The target is 5-carboxymethyl-2-hydroxymuconate isomerase from Duganella.

Target sequence: MPHLVIEVTRELLPQPGGAKSLLPVLGDIHSEFSHLGFARLEDMKSRVVVQDAALAGGDEEAQFIVATLTTTQDRPHTMQRAMADLIRSRLHQFIESQQLASSWQCCVFFRHVGTEGYIKSQSR

Starting minibinder: MSQFERFLEAVREFRAIKDEGERRAVIRARFREVFADEFAGFSEAEFDRAFSRLYRALQVYEEHGLFSDEESLRAGFENLQIILAQ

Structure prediction before any mutation:
Amino acid sequence: MPHLVIEVTRELLPQPGGAKSLLPVLGDIHSEFSHLGFARLEDMKSRVVVQDAALAGGDEEAQFIVATLTTTQDRPHTMQRAMADLIRSRLHQFIESQQLASSWQCCVFFRHVGTEGYIKSQSR
Amino acid sequence: MSQFERFLEAVREFRAIKDEGERRAVIRARFREVFADEFAGFSEAEFDRAFSRLYRALQVYEEHGLFSDEESLRAGFENLQIILAQ
Repeated sequence: MPHLVIEVTRELLPQPGGAKSLLPVLGDIHSEFSHLGFARLEDMKSRVVVQDAALAGGDEEAQFIVATLTTTQDRPHTMQRAMADLIRSRLHQFIESQQLASSWQCCVFFRHVGTEGYIKSQSR
Repeated sequence: MSQFERFLEAVREFRAIKDEGERRAVIRARFREVFADEFAGFSEAEFDRAFSRLYRALQVYEEHGLFSDEESLRAGFENLQIILAQ
């Protein structure tokens, strides 16, 4: 545990590659979390979900990337913000490197669920 | 004096020293002593690699206000112990 879910509008992703283009960025986030003591490398899990439709206010052409980090360890708010800001910064840099003409937003949520709210099973 | 109290003294020095080269050198010496048990058996090269990770973490923790209260300071201290256990 932690789990990181990236929800991204399709136009923010390069072609070719699509969602897979984020895998190196996610790997860097996992590594940096480990290097800063935020989590063990082997405990980090991330996935990308591409959005076919999105709306921000009345703007149907809105582009945004939203990360949700879910953890079971309770952490002070200062630590939560440090973890979220690292994610925001790396995602922001990735999208910024695409040099898109459209405006976009990068948003990060930090969620804490107690250990009683998380069950993991694995083969072997 | 507890290991955590020695860590707090090192953090106070980290925050007080303005010259980056001096700051790093002072904290290197302090952390070698504060975390002496965790560094037991390290070569100098292993120590320098581990210290570089701890020092970078301190910079990030300061940037995000982890030194503003005891709960955050203790969380940061525990994170450094996790770094050293890896």

All structures and binding outcomes here are computed predictions, and none comes from an assay.

## Round 1: H64Y

H64Y, in binder helix 3, gives higher predicted affinity and becomes the incumbent. The histidine packs on target A82 and hydrogen-bonds to target D85. Tyrosine does both and also packs against D85, so its longer reach probably suits the distance to this target helix.

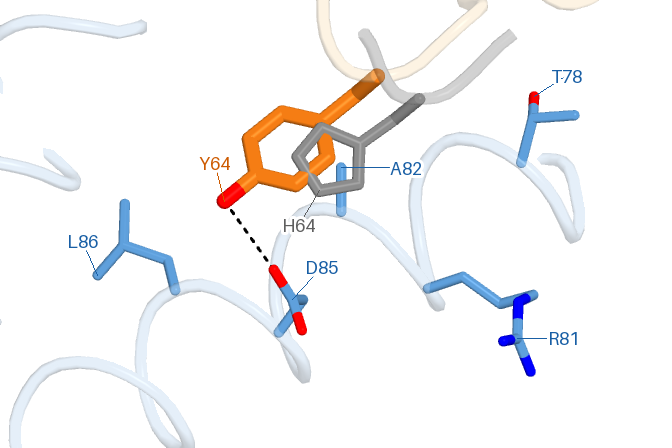
H64Y near target A82, D85 and L86, with the old side chain gray, the new one orange and target residues blue. Throughout, dashed lines are the polar contacts of just the one model drawn; the text follows the consensus of the predictions, so the two can differ.

## Round 2: R56Y+I82R

R56Y+I82R is predicted to be advantageous, and both replacements carry forward. In binder helix 3, R56 has no steady contact, whereas Y56 hydrogen-bonds to target E32 and packs on E32 and L36. In helix 4, I82 only rests on target G37, while R82 hydrogen-bonds to the G37 backbone and to Q73, and packs on A39 and R40. Binder N79 loses a hydrogen bond to target R75. Either replacement, or both, could account for the gain.

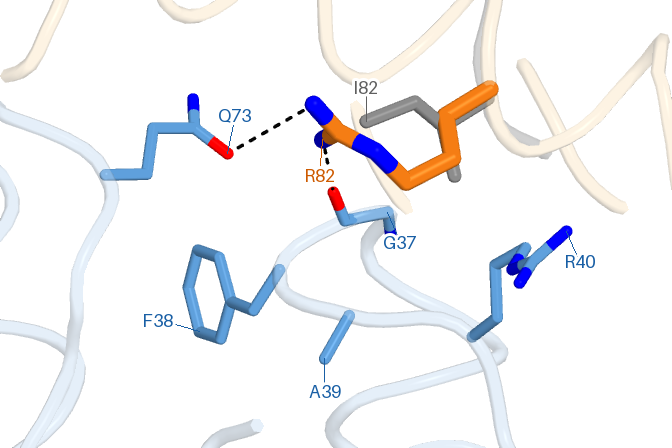
I82R beside target G37, A39, R40 and Q73.

## Round 3: L66Y

With L66Y, predicted affinity is much lower than the incumbent's. L66 sits in the loop between binder helices 3 and 4 and packs on target T78 and M79. Tyrosine packs on target F38, M79 and A82, and its backbone hydrogen-bonds to T78, but binder Y64 loses its hold on A82 and D85. The larger ring seems to compete with its neighbour for space.

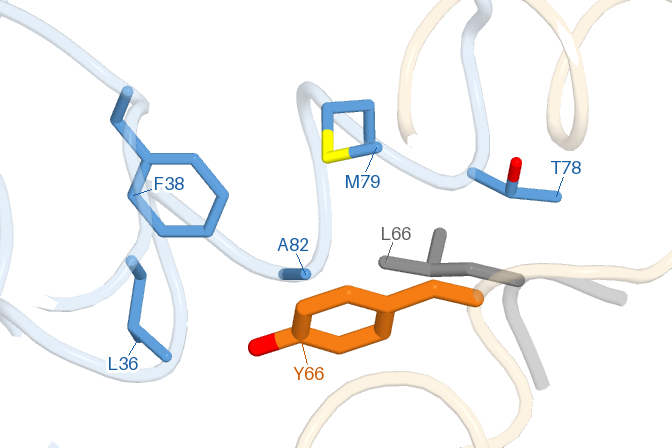
L66Y among target F38, T78, M79 and A82.

## Round 4: Y61W+I83V

Y61W+I83V is predicted to be very damaging. In the incumbent, Y61 in helix 3 hydrogen-bonds to the backbone of target L36, and I83 in helix 4 packs on target H35, L36 and G37. Tryptophan lacks the hydroxyl and valine is shorter, but the variant cannot be placed reliably on the target, and the two effects cannot be separated.

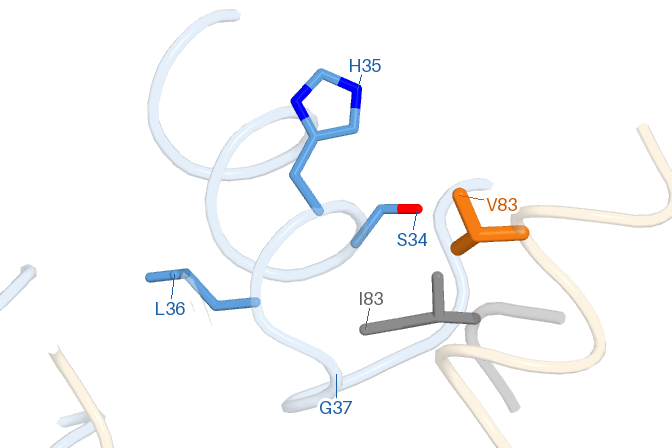
I83V next to target H35, L36 and G37.

## Round 5: Y61L

Y61L leaves predicted affinity far lower. Leucine packs on target F38 but cannot reproduce the tyrosine's hydrogen bond to the target L36 backbone. Binder N79 picks up a bond to that backbone, while binder R82 lets go of target A39, R40 and Q73. Hydrophobic packing alone appears to be a poor substitute for a ring that delivers a hydroxyl.

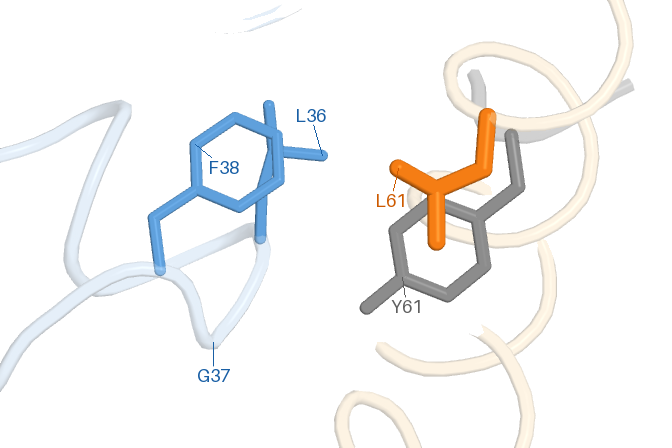
Y61L with target L36, G37 and F38.

## Round 6: L66Q

The replacement L66Q is predicted to be strongly damaging. Glutamine packs on target T78 and M79 just as leucine does, so the contacts do not explain the drop. One possibility is that a polar amide pays to shed its water against the methionine without gaining a hydrogen bond in return.

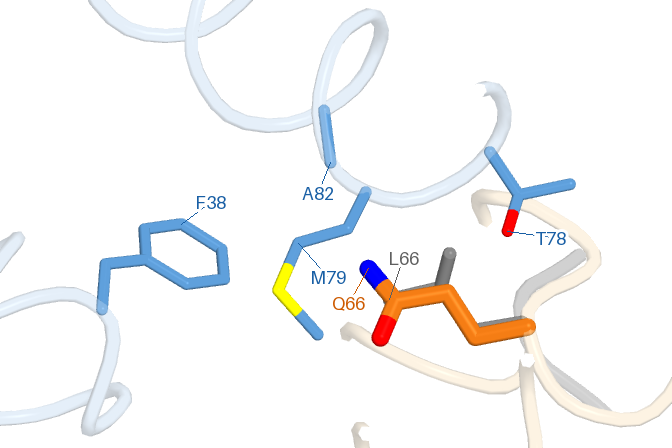
L66Q beside target T78 and M79.

## Round 7: E71I

Predicted affinity is much lower with E71I. In binder helix 4, E71 packs on target P76, and with isoleucine the model finds no dependable binding arrangement. The cause is unclear, though glutamate can lay its carbon chain on a proline while keeping its charge in water, which a branched hydrophobic residue cannot imitate.

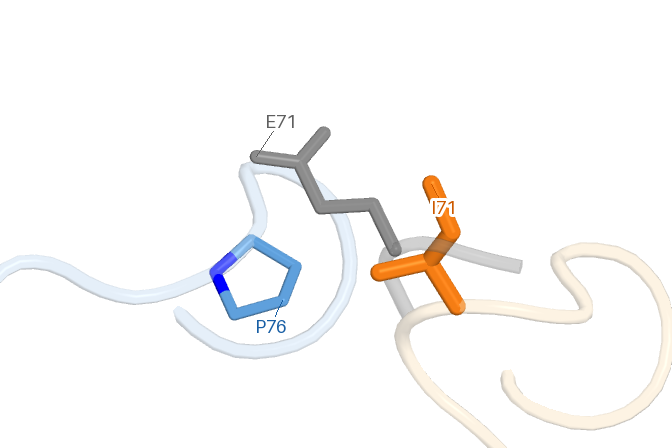
E71I next to target P76.

## Round 8: Y56A+A57M

For Y56A+A57M, predicted affinity falls far below the incumbent's. Alanine at 56 gives up the tyrosine's contacts with target E32 and L36 and only grazes target H35. M57 packs on L36, as A57 does. Binder R53 gains contacts with target S34 and H35, but binder Y64, S72 and R82 lose hydrogen bonds to the target. The missing ring, the added bulk at 57, or both may unsettle the interface.

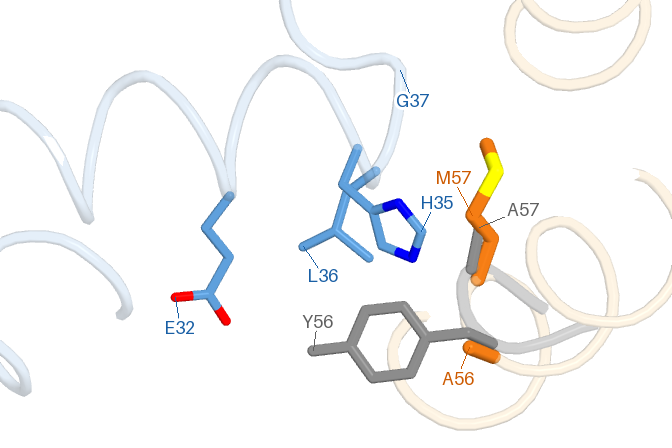
Y56A+A57M near target E32, H35 and L36.

## Round 9: Q86Y

Q86Y is predicted to be tolerated, with no clear gain, so the incumbent stays. The binder's C-terminal glutamine hydrogen-bonds to the side chain and backbone of target S34. Tyrosine instead packs on target S34, G37, A39 and R40 and bonds to the backbone of the last two. Binder R82 loses its packing on that same pair, and Y64 its bond to target D85, so gains and losses may cancel.

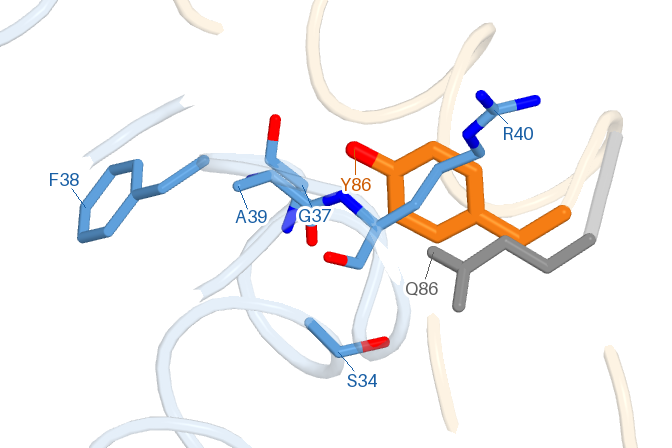
Q86Y with target S34, G37, A39 and R40.

## Round 10: N79F

N79F comes out as highly damaging in the prediction. N79, in binder helix 4, packs on target G37, and the phenylalanine variant has no trustworthy bound structure. A glycine lets a helix approach closely, which probably leaves too little room for a ring.

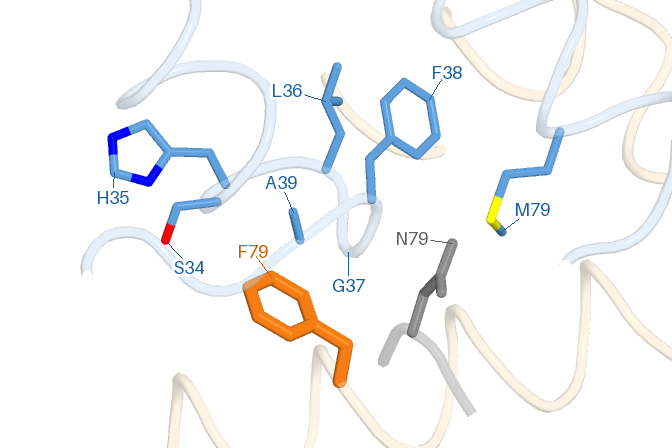
N79F near target L36, G37, F38 and M79.

## Round 11: Y61K+S68V

Y61K+S68V has far lower predicted affinity. Lysine removes the tyrosine that bonds to the target L36 backbone, while S68, in the binder loop, has no steady target contact to lose. The variant's placement is uncertain. Round 5 makes position 61 the likelier cause, but valine could also disturb the loop.

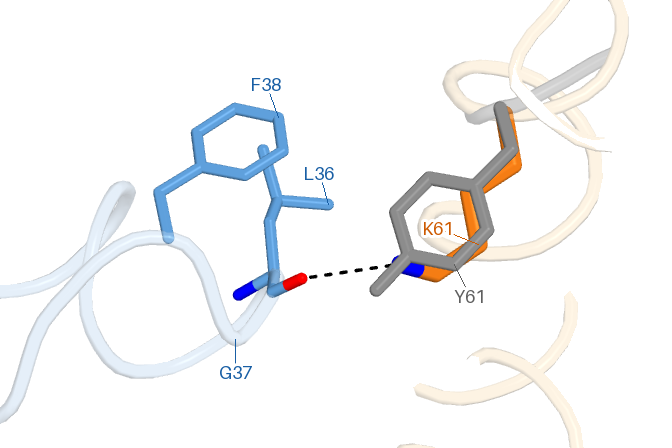
Y61K beside target L36, G37 and F38.

## Round 12: Y64H

Y64H restores the starting residue, and predicted affinity is lower. Histidine still packs on target A82, but now neither packs on nor bonds to target D85. New packing by binder A75 and N79 on target M79 does not compensate. As in round 1, the shorter side chain seems less able to engage the aspartate.

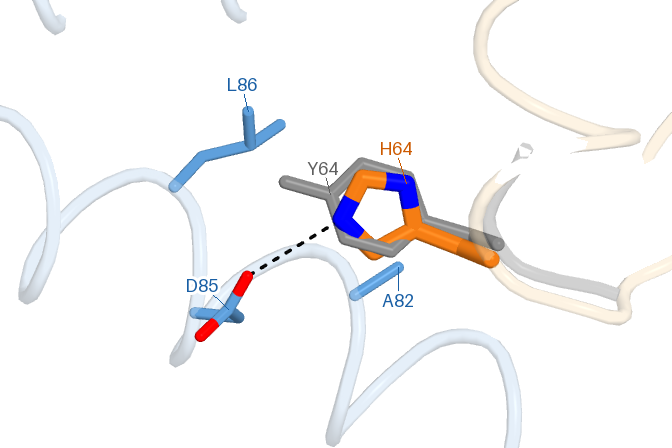
Y64H with target A82, D85 and L86.

## Round 13: Y64K

With Y64K, predicted affinity is about unchanged, and the incumbent keeps its tyrosine. Lysine packs on target A82 and forms a salt bridge with target D85 in place of the hydrogen bond. This suggests that a long side chain with a polar tip matters more here than an aromatic ring.

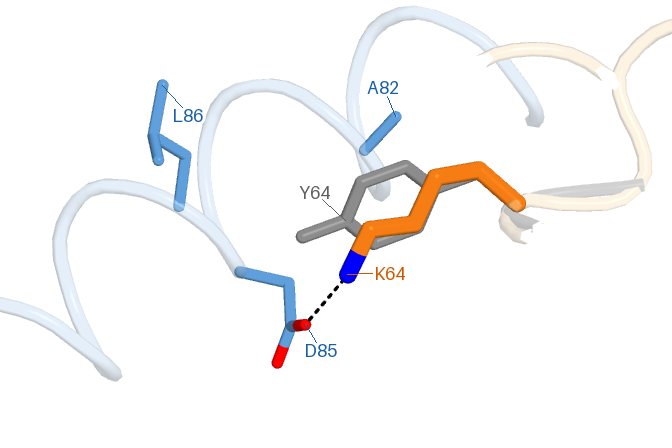
Y64K next to target A82, D85 and L86.

## Round 14: S72Y+I83G

S72Y+I83G, both in helix 4, is predicted to be severely damaging. Y72 trades the serine's hydrogen bond to target T78 for packing on target P76 and M79, and G83 loses the isoleucine's contacts with target H35, L36 and G37. The binder shifts, taking its E71 and A75 off target P76 and bringing its E63 near the like-charged target D85. Neither replacement can be singled out.

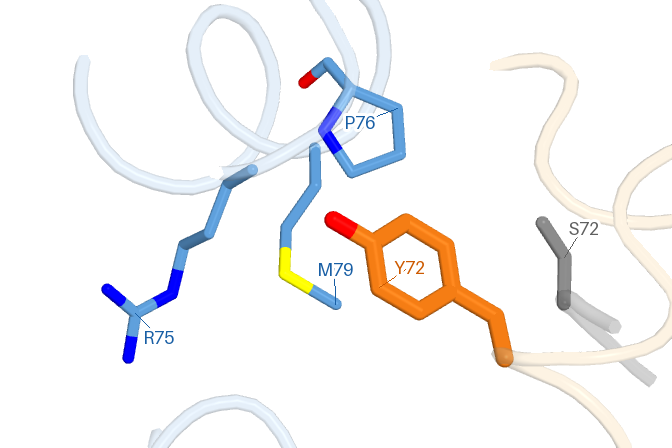
S72Y near target R75, P76 and M79, with the old binder laid onto the new pose.

## Round 15: I83K

Predicted affinity is far lower for I83K. Lysine hydrogen-bonds to target S34 but abandons the packing on target H35, L36 and G37. Binder Y64, S72 and R82 also lose hydrogen bonds, despite some new contacts elsewhere. The isoleucine's nonpolar bulk probably helps seat helix 4 in a way that a flexible, charged side chain does not.

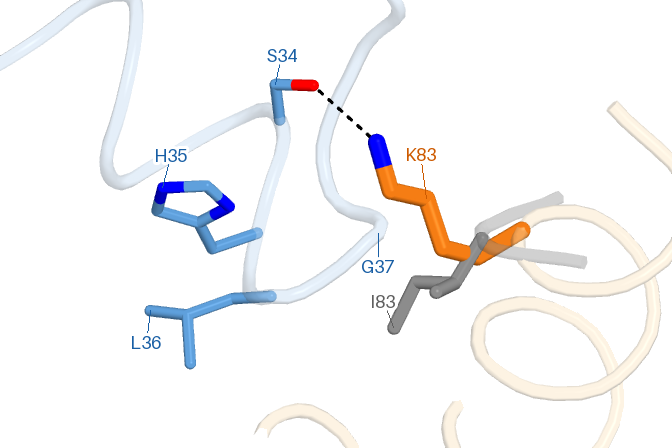
I83K beside target S34, H35, L36 and G37.

## Round 16: Y64P

The prediction for Y64P is heavily damaging, with no reliable bound pose. Proline cannot reach target D85 as tyrosine does. It also lacks a backbone NH, so it may distort the end of binder helix 3 and the loop carrying L66.

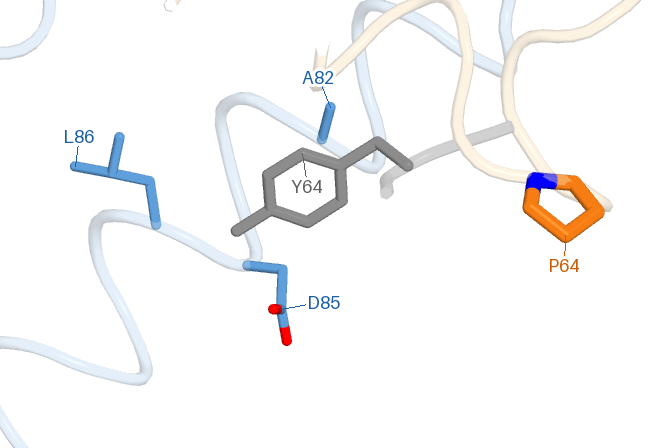
Y64P near target A82, D85 and L86, with the variant laid onto the earlier design's pose.

## Round 17: N79A

N79A has higher predicted affinity and takes over as the incumbent. Alanine packs on target G37, as asparagine does. Binder Y61 gains packing on target F38 and binder S72 on target T78, although R82 loses target A39, R40 and Q73. A small, helix-friendly residue plausibly lets the binder settle closer, consistent with phenylalanine's result here.

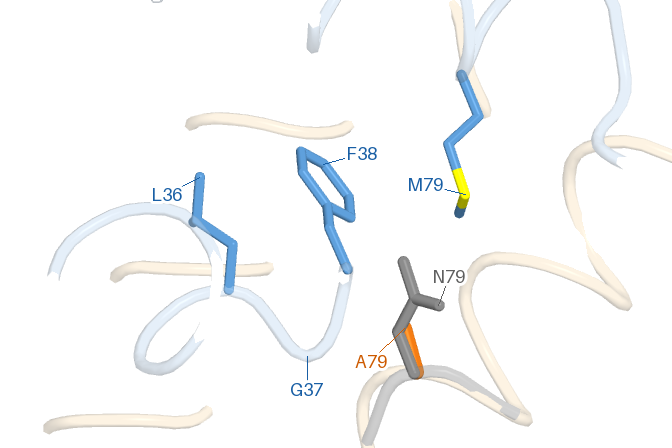
N79A with target L36, G37, F38 and M79.

## Round 18: A79R

Against the new incumbent, A79R gives much lower predicted affinity. Arginine still touches target G37, but binder E71 comes off target P76 and binder S72 loses both its bond and its packing with target T78. The long side chain likely props helix 4 away from the target, again pointing to limited room.

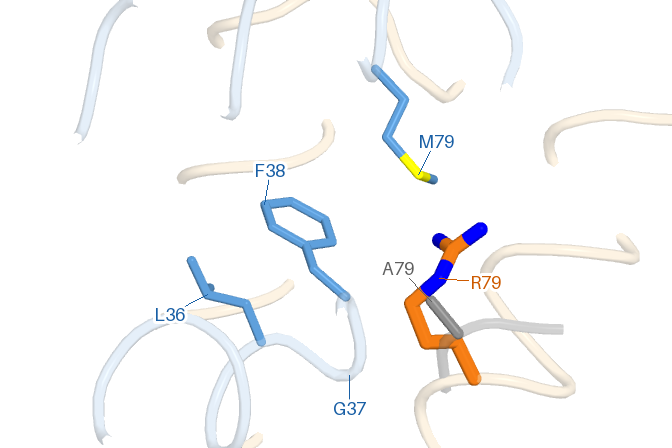
A79R among target L36, G37, F38 and M79.

## Round 19: V60R

V60R, in helix 3, is predicted to be tolerated and is not carried forward. Arginine packs on target L36 as valine does, presumably through its carbon chain. Binder Y64 moves from target D85 toward target L36 and F38, so its bond to the aspartate can apparently be traded for other packing.

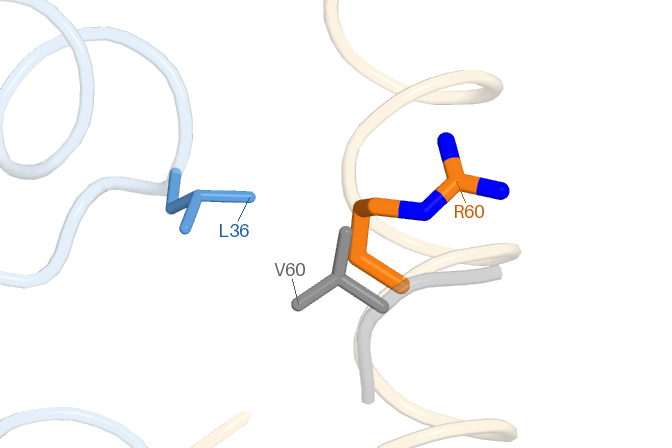
V60R next to target L36.

## The overall best design

The round 17 design, R56Y+H64Y+N79A+I82R relative to the start, is the best overall. Its predicted affinity is far higher than the starting binder's, and its interface is modelled with confidence.

Final sequence: MSQFERFLEAVREFRAIKDEGERRAVIRARFREVFADEFAGFSEAEFDRAFSRLYYALQVYEEYGLFSDEESLRAGFEALQRILAQ

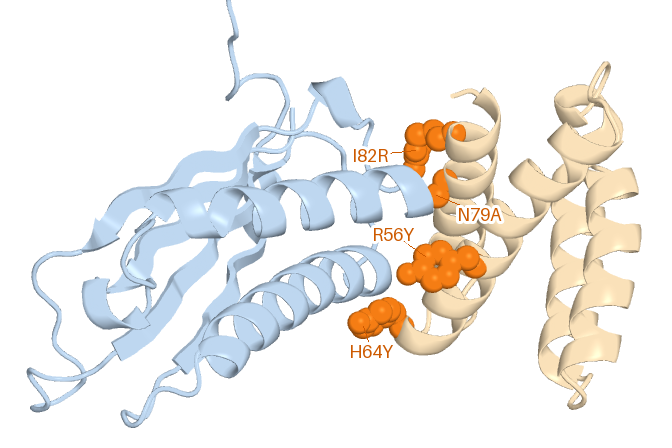
The final complex, with the target pale blue, the binder pale orange and the side chains that differ from the start as orange spheres.

## What this target wants

Around target H35 to F38, the predictions favor nonpolar packing combined with hydrogen bonds to the backbone. Binder Y56, A57 and V60 cover target L36, Y61 bonds to its backbone, and I83 packs on H35 to G37. Keep tyrosine at 61 and isoleucine at 83, and use a small residue such as alanine at 79, facing target G37. Binder Y56, which bonds to target E32, and R82, which bonds to the G37 backbone, are favored as a pair, with their separate contributions unknown.

Along target P76 to L86, the predictions favor a long, polar-tipped side chain at binder 64, either tyrosine or lysine, lying over target A82 toward D85. Leucine suits binder 66 against target T78 and M79, while binder E71 and A75 rest on target P76 and S72 bonds to T78. Binder positions 60 and 86 have some latitude, accepting arginine and tyrosine respectively.

The predictions argue against bulk at binder 79, proline at 64, tyrosine or glutamine at 66, leucine at 61, isoleucine at 71 and lysine at 83. They also caution against valuing a new contact in isolation, since it often comes at the expense of a neighbour's.